Reading a nanobody interface on a response regulatory domain

A glutamate sits on a beta strand of the target, its negative charge set among the hydrophobic and charged side chains of neighbouring strands and helices. The target is a response regulatory domain-containing protein from Hyphomicrobiales, and the binder is a nanobody. Nothing here comes from measurement: every structure and every outcome is computed.

Target sequence: METLEFRKLKQPIALVVDDEPLILMDTADMFADEGYAIVEASTADEAWAFLDKHSSLQLLFTDVQTPGSLDGFELARKVAERWPHICVIIASGAARPGPGDIPPNATFIAKPFTAELIHDVLKEKGSQHG

Starting nanobody: EVQLVESGGRLVRTGGSLRLSCAASGFPFSSYTMGWFRQAPGKEREVVAAILSGDDWTTHASFVKGRFTISRDNAKNTVYLQMNSLKPEDTAVYYCAATEDRVRMINELYQYWGQGTQVTVSS

This is the structural model for those sequences.
Amino acid sequence: METLEFRKLKQPIALVVDDEPLILMDTADMFADEGYAIVEASTADEAWAFLDKHSSLQLLFTDVQTPGSLDGFELARKVAERWPHICVIIASGAARPGPGDIPPNATFIAKPFTAELIHDVLKEKGSQHG
Amino acid sequence: EVQLVESGGRLVRTGGSLRLSCAASGFPFSSYTMGWFRQAPGKEREVVAAILSGDDWTTHASFVKGRFTISRDNAKNTVYLQMNSLKPEDTAVYYCAATEDRVRMINELYQYWGQGTQVTVSS
């Protein structure tokens, strides 16, 4: 009884970063549908400040272009160095990054993307990290 | 001192309506995310709804499916839960909670909690 309830309380947490409110909501819903509990941030700076207080989360999704002093590439790099346990996904409408542009364990996805793509990416990461 | 004080819980019939209020003090209310949670006897505390800091986006648990609406009045430092079409399974202690981050549905990340107000829905 208590063990089962304890396990259900330990949802993985995703931090979702996008400065466009409807896109942020839609993206967060995709990860919620995959079983993540959601923290939203509208900028990479807000996401970094949150992580400075709460680093025991499992996934970071970030758009590249956000207002403020950090962009999504810089956020991803800093997170990968500081908290290697966090799975990093970077999204952009721009051309795909070249080798070394993002952390080696990070996954890049192109915008626009669908809930199906998110599901497939998470399924592959689970198999690879297994 | 931070305080969150819930009120409005009472006995109502199935199909009835109820509005819960939570008066807040001791923090910058308008810049905080507010949430409503509930706990029935012998069950886990669960998220009912949240209204996020900054832009006041709302999110609701699927089990309330359009029956409950969270709202806030920043001038009165008060968050509300409008509860319509109440069912016996809505019987619980309802808690108001607050956090400074845009946390949707994560019980563990809410920093401040009220003492709760009892809602009982009879058949």
């Amino acid at each position: 009884m208590e063990t089962l309830e304890f396990r259900k309380l330990k949802q993985p947490i995703a931090l979702v970063v996008d400065d466009e409110p409807l896109i942020l909501m839609d993206t967060a819903d995709m990860f919620a549908d995959e079983g993540y509990a959601i923290v939203e941030a509208s900028t990479a700076d807000e996401a970094w400040a949150f992580l400075d207080k709460h680093s025991s989360l499992q996934l970071l999704f970030t758009d590249v272009q956000t207002p403020g002093s950090l962009d999504g590439f810089e956020l991803a790099r800093k997170v990968a160095e500081r908290w290697p346990h966090i799975c990093v996904i970077i999204a952009s409408g721009a051309a795909r990054p070249g080798p070394g542009d993002i952390p080696p364990n990070a996954t890049f996805i192109a915008k626009p993307f669908t809930a199906e793509l998110i599901h497939d990416v998470l399924k592959e990461k689970g198999s690879q990290h297994g | 001192e931070v305080q969150l004080v819930e009120s409005g819980g009472r006995l109502v019939r199935t199909g009835g309506s109820l509005r819960l209020s939570c008066a807040a003090s001791g923090f910058p209310f308008s810049s905080y995310t507010m949430g409503w949670f509930r706990q029935a006897p012998g069950k886990e505390r669960e998220v009912v709804a949240a209204i996020l800091s900054g832009d006041d986006w709302t999110t609701h648990a699927s089990f309330v499916k359009g029956r409950f609406t969270i709202s806030r009045d920043n001038a009165k430092n008060t968050v509300y839960l409008q509860m319509n079409s109440l069912k016996p399974e809505d019987t619980a202690v309802y808690y108001c909670a607050a956090t400074e981050d845009r946390v949707r549905m994560i019980n563990e990340l809410y920093q401040y909690w009220g003492q709760g107000t009892q809602v009982t829905v009879s058949s």

Residues are numbered sequentially along each chain, without an antibody numbering scheme. Each candidate is built on the best design so far, called the parent sequence, and is compared with it.

The first candidate carries W57R, in CDR2, and the predicted verdict is an improved binder. The starting nanobody cannot be placed reliably on the target, so the tryptophan's contacts are unknown. The arginine lies against target M25 and forms a salt bridge with the strand glutamate, E40. Its hydrocarbon stem and positive tip plausibly suit a spot where a methionine neighbours an acid. W57R joins the parent sequence.

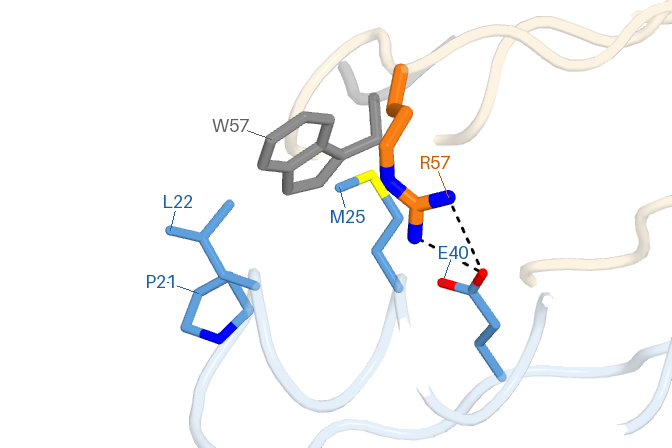
W57R beside target P21, L22, M25 and E40, with the old side chain in gray, the new one in orange and target residues in blue. Only one of the repeated predictions is pictured each time, with dashes for its possible hydrogen bonds; the text counts only contacts that most of the models share.

According to the prediction, D101M+R102K, in CDR3, makes the binder worse at holding the target. In the parent sequence, D101 rests on target F50 and pairs with target K53, while R102 lies along target E40, holding it through a salt bridge and a hydrogen bond between backbones. The candidate has no dependable placement. Methionine removes a charge and lysine offers fewer hydrogen-bonding options than arginine, but neither edit can be blamed alone. Both are dropped.

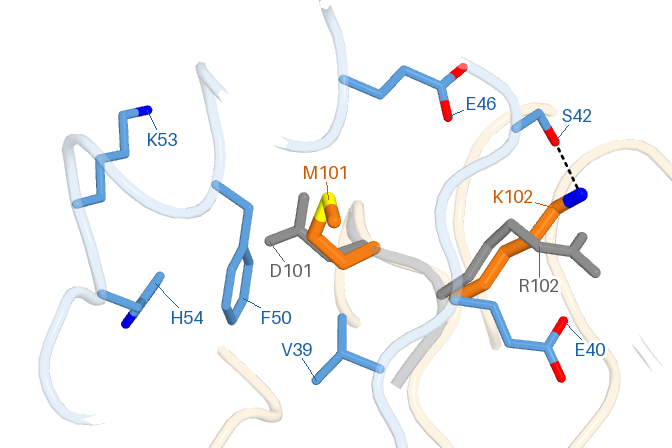
D101M+R102K with target V39, E40, S42, E46, F50, K53 and H54.

Here R104Y, also in CDR3, sharply lowers predicted binding. The arginine forms salt bridges with target D29 and E40, leans on I38 and E40, and hydrogen-bonds to I38 backbone to backbone. With tyrosine, the binder's position becomes uncertain. A neutral ring cannot balance those acids, which probably explains the loss. R104 stays.

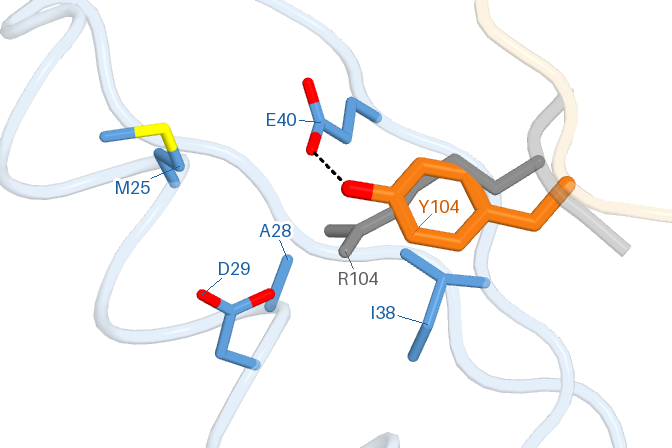
R104Y with target M25, A28, D29, I38 and E40.

The computed outcome for M105W, compared with the parent sequence, is a large loss. This CDR3 methionine sits against A37 on the target strand, and the tryptophan candidate finds no reliable fit. A flexible chain can adapt to a close surface where a rigid double ring may lack room. The methionine is retained.

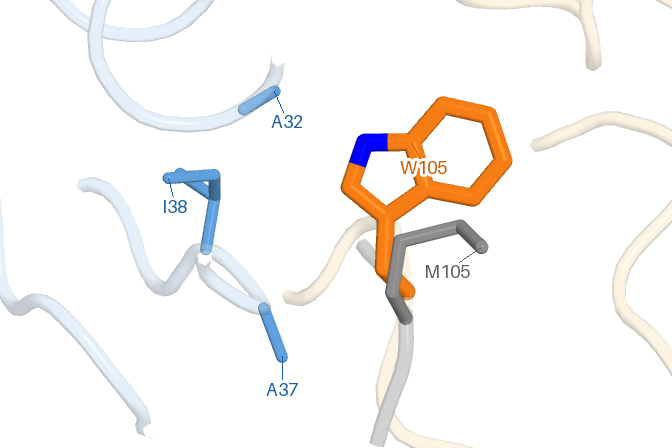
M105W with target A32, A37 and I38.

For the L109K candidate, the predicted verdict is a severely impaired binder. L109, further along CDR3, nestles against target F50 and H54, whereas the lysine version cannot be positioned with confidence. The likely cost is replacing a branched hydrophobic group with a charge that prefers water to an aromatic surface. The edit is discarded.

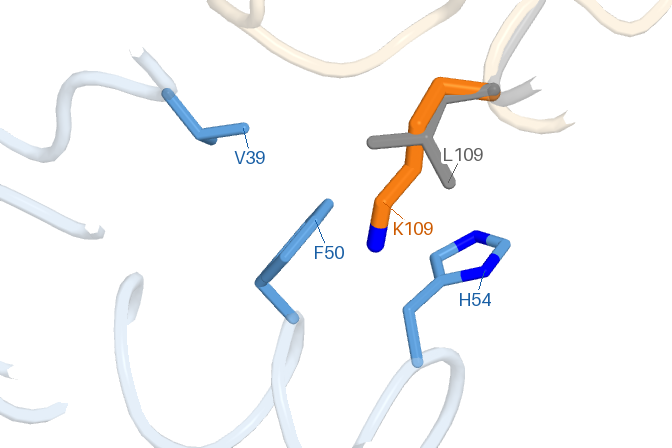
L109K, laid onto the parent sequence's pose, with target V39, F50 and H54.

The prediction has D101F making the binder better at holding the target. Aspartate touches target F50 and forms a salt bridge with K53. Phenylalanine gives up that bridge and spreads across A49, F50, K53 and H54, where a target helix runs into a loop. Broad nonpolar contact seems to be worth more here than the charge pair, even though binder R104 no longer leans on target E40. D101F is carried forward alongside W57R.

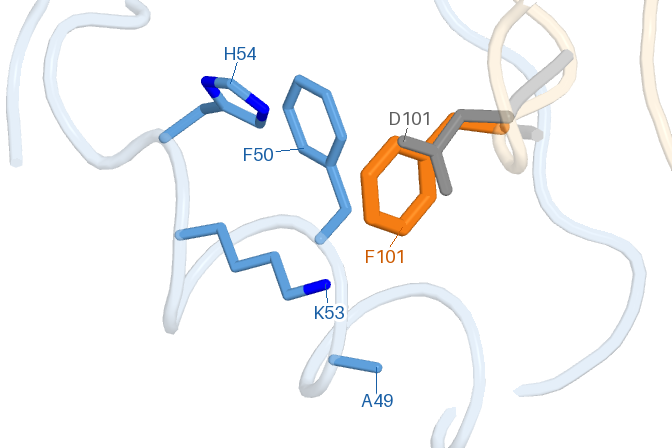
D101F with target A49, F50, K53 and H54.

Here F101N+I106V greatly lowers modelled binding. Asparagine keeps target F50 but loses A49, K53 and H54. In the same loop, the shorter valine still meets target I13 and A37 but no longer reaches I38. The salt bridge from binder E100 to target K53 also disappears. Both edits remove hydrophobic surface, and their shares of the loss cannot be separated. Neither is kept.

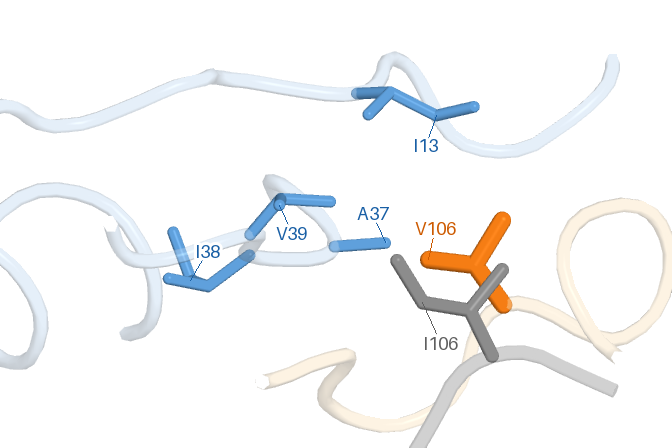
I106V with target I13, A37, I38 and V39.

Against the parent sequence, the predicted outcome for R57Y is a loss. Tyrosine preserves the contact with target M25 but cannot form the salt bridge to E40, and binder F101 slips away from target K53. Since both tryptophan and tyrosine fare worse than arginine, the positive charge appears to be what distinguishes it. R57 remains.

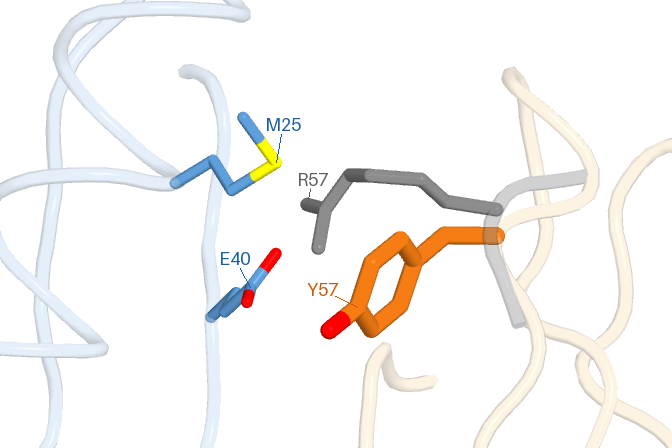
R57Y with target M25 and E40.

The F101Y candidate receives a computed verdict of impaired binder. Tyrosine still lies on target F50 and H54 and adds a hydrogen bond to H54, but it loses phenylalanine's contacts with A49 and K53. Accommodating the hydroxyl may draw the ring off the helix, so a new hydrogen bond need not be a net gain. The parent sequence keeps F101.

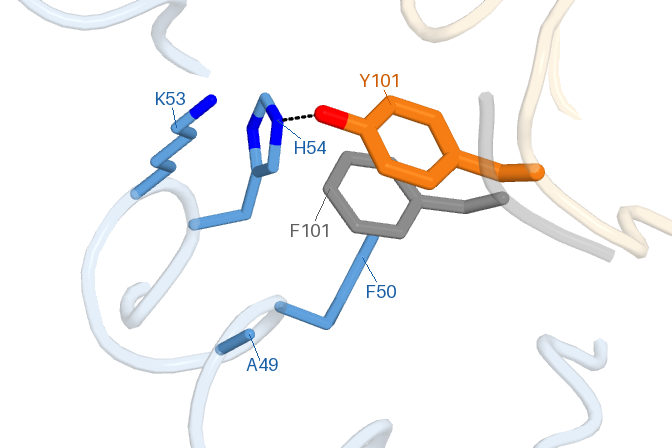
F101Y with target A49, F50, K53 and H54.

According to the prediction, V103M leaves the binder worse at holding the target. The CDR3 valine only grazes target I38 and V39. Methionine makes firmer contact with V39, but binder F101 loses its contact with target K53. One reading is that the longer side chain nudges the loop out of a better arrangement. The valine stays.

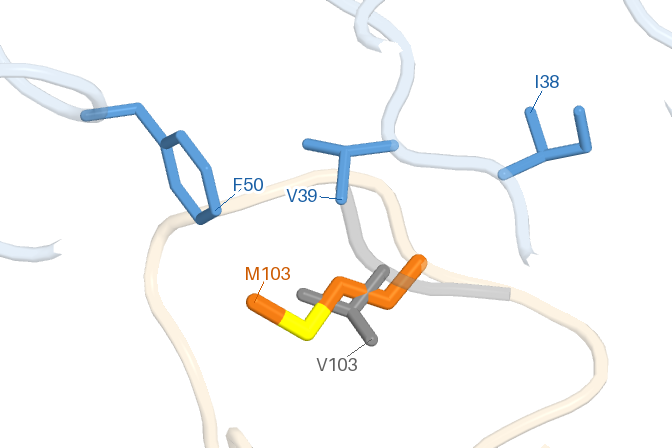
V103M with target I38, V39 and F50.

Here F101E lowers expected binding by a wide margin. Glutamate touches target F50 and forms a salt bridge with K53, much as the original aspartate does, but it gives up the ring's coverage from A49 to H54. This supports the idea that the patch rewards a nonpolar face more than a partner for its lysine. The edit is rejected.

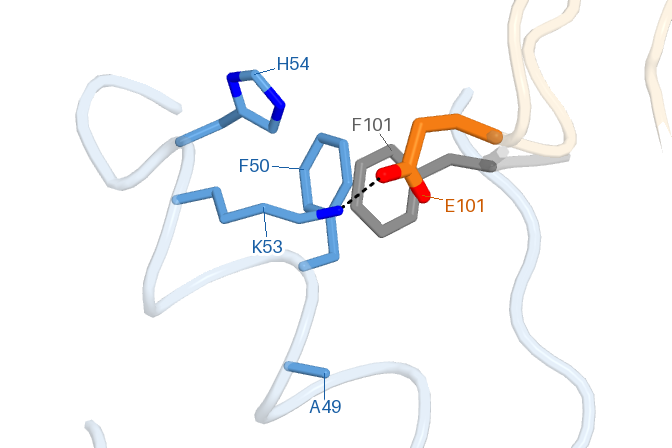
F101E with target A49, F50, K53 and H54.

The modelled outcome for L52I, relative to the parent sequence, is a loss. This CDR2 leucine just brushes target E40, and isoleucine makes no lasting contact with the target. So small a difference in contacts does not explain the result. L52 is retained.

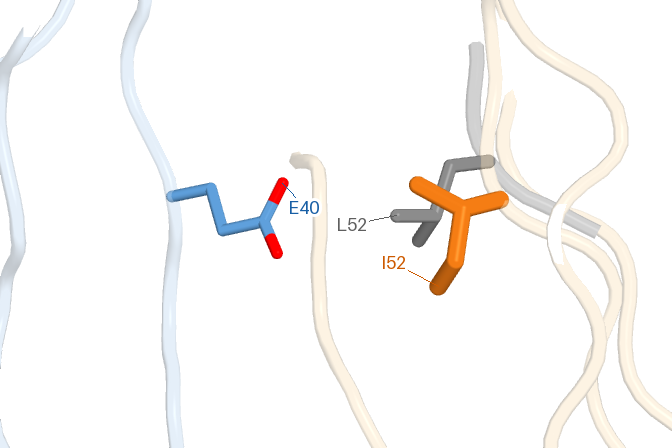
L52I with target E40.

For E108Y, in CDR3, the predicted verdict is an improved binder. The glutamate has no consistent partner on the target, while tyrosine settles against target L9 and I13. The ring probably extends the interface onto hydrophobic side chains that offer an acid little. E108Y enters the parent sequence with W57R and D101F.

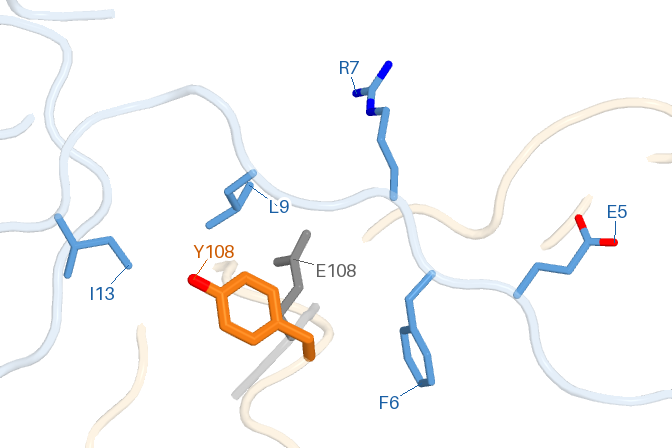
E108Y with target E5, F6, R7, L9 and I13.

By the prediction, R104F makes the binder far worse at holding the target. In this parent sequence, the arginine bridges target D29 and E40, hydrogen-bonds to the backbones of M25 and I38, and rests on I38. Phenylalanine retains only a glancing touch on I38. Elsewhere, binder R45 gains contact with target F6, and binder F101 loses target K53. As with tyrosine, a ring seems unable to replace a positive charge between acids. R104 is kept.

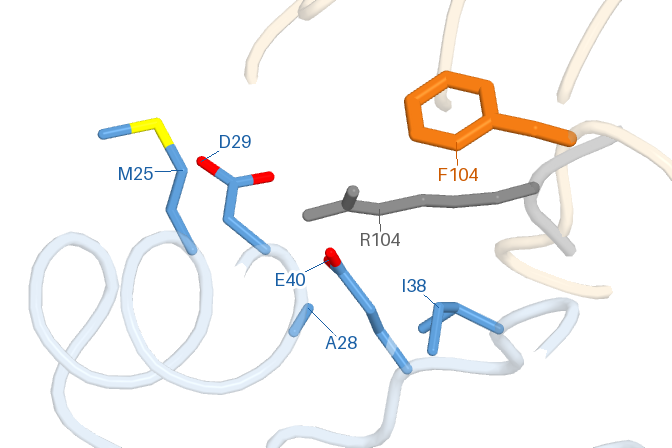
R104F with target M25, A28, D29, I38 and E40.

Here N107T+Q111D, both in CDR3, raises predicted binding. N107 only skims target F6 and R7, and threonine has no steady contact, nor does position 111 with either side chain. Binder V103 does settle onto target V39, which may reflect a shift in the loop. The contacts give no direct explanation, and neither edit can take the credit alone. Both are carried forward.

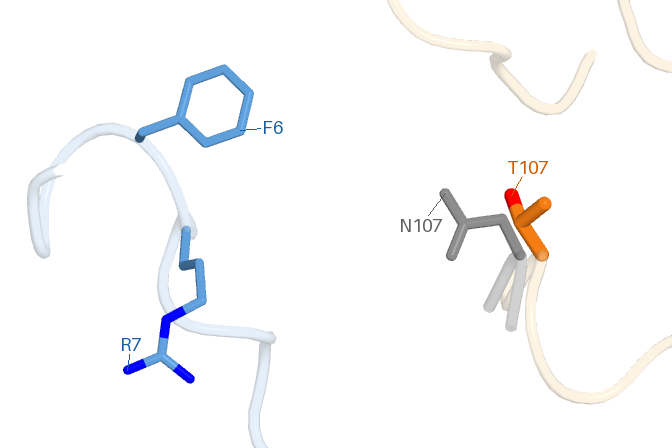
N107T with target F6 and R7.

The best design overall is W57R+D101F+N107T+E108Y+Q111D. It is predicted to bind far better than the start, with moderate confidence in the modelled interface.

Final nanobody: EVQLVESGGRLVRTGGSLRLSCAASGFPFSSYTMGWFRQAPGKEREVVAAILSGDDRTTHASFVKGRFTISRDNAKNTVYLQMNSLKPEDTAVYYCAATEFRVRMITYLYDYWGQGTQVTVSS

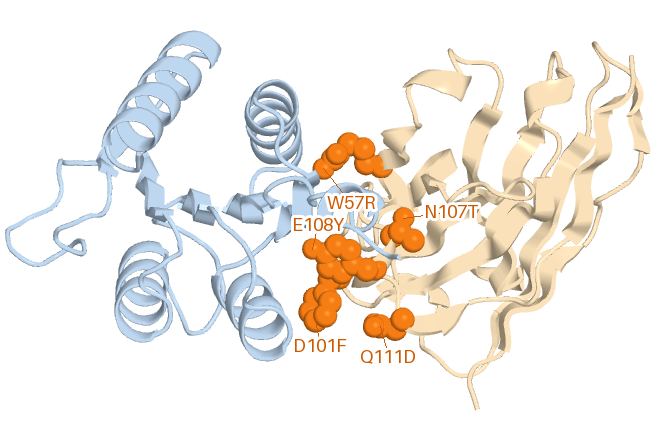
The whole final complex, with the target in pale blue, the binder in pale orange and side chains that differ from the start as orange spheres.

The predictions favor a binder that lays CDR3 along the target strand and meets the nearby acids with arginine. Binder R102 and R104 pair their backbones with target E40 and I38. R57, R102 and R104 all form salt bridges with target E40, and R104 also reaches target D29. The evidence for arginine is clearest at 104 and 57, since 102 is never edited alone.

Around this charged centre, the predictions favor hydrophobic side chains of a fitting size. Phenylalanine at 101 and leucine at 109 cover target F50 and H54, while binder E100 supplies a partner for target K53. Binder V103 rests on target V39, and I106 on target I13 and A37. Methionine at 105 and tyrosine at 108 are also preferred, although neither shows a steady contact in the final complex.

The changes to avoid, on these predictions, are aromatic rings at 57 or 104, acids or an added hydroxyl at 101, lysine at 109, extra bulk at 103 or 105, and isoleucine at 52. Any new contact on this target has to be weighed against the ones it displaces, especially those of the binder's ring at 101.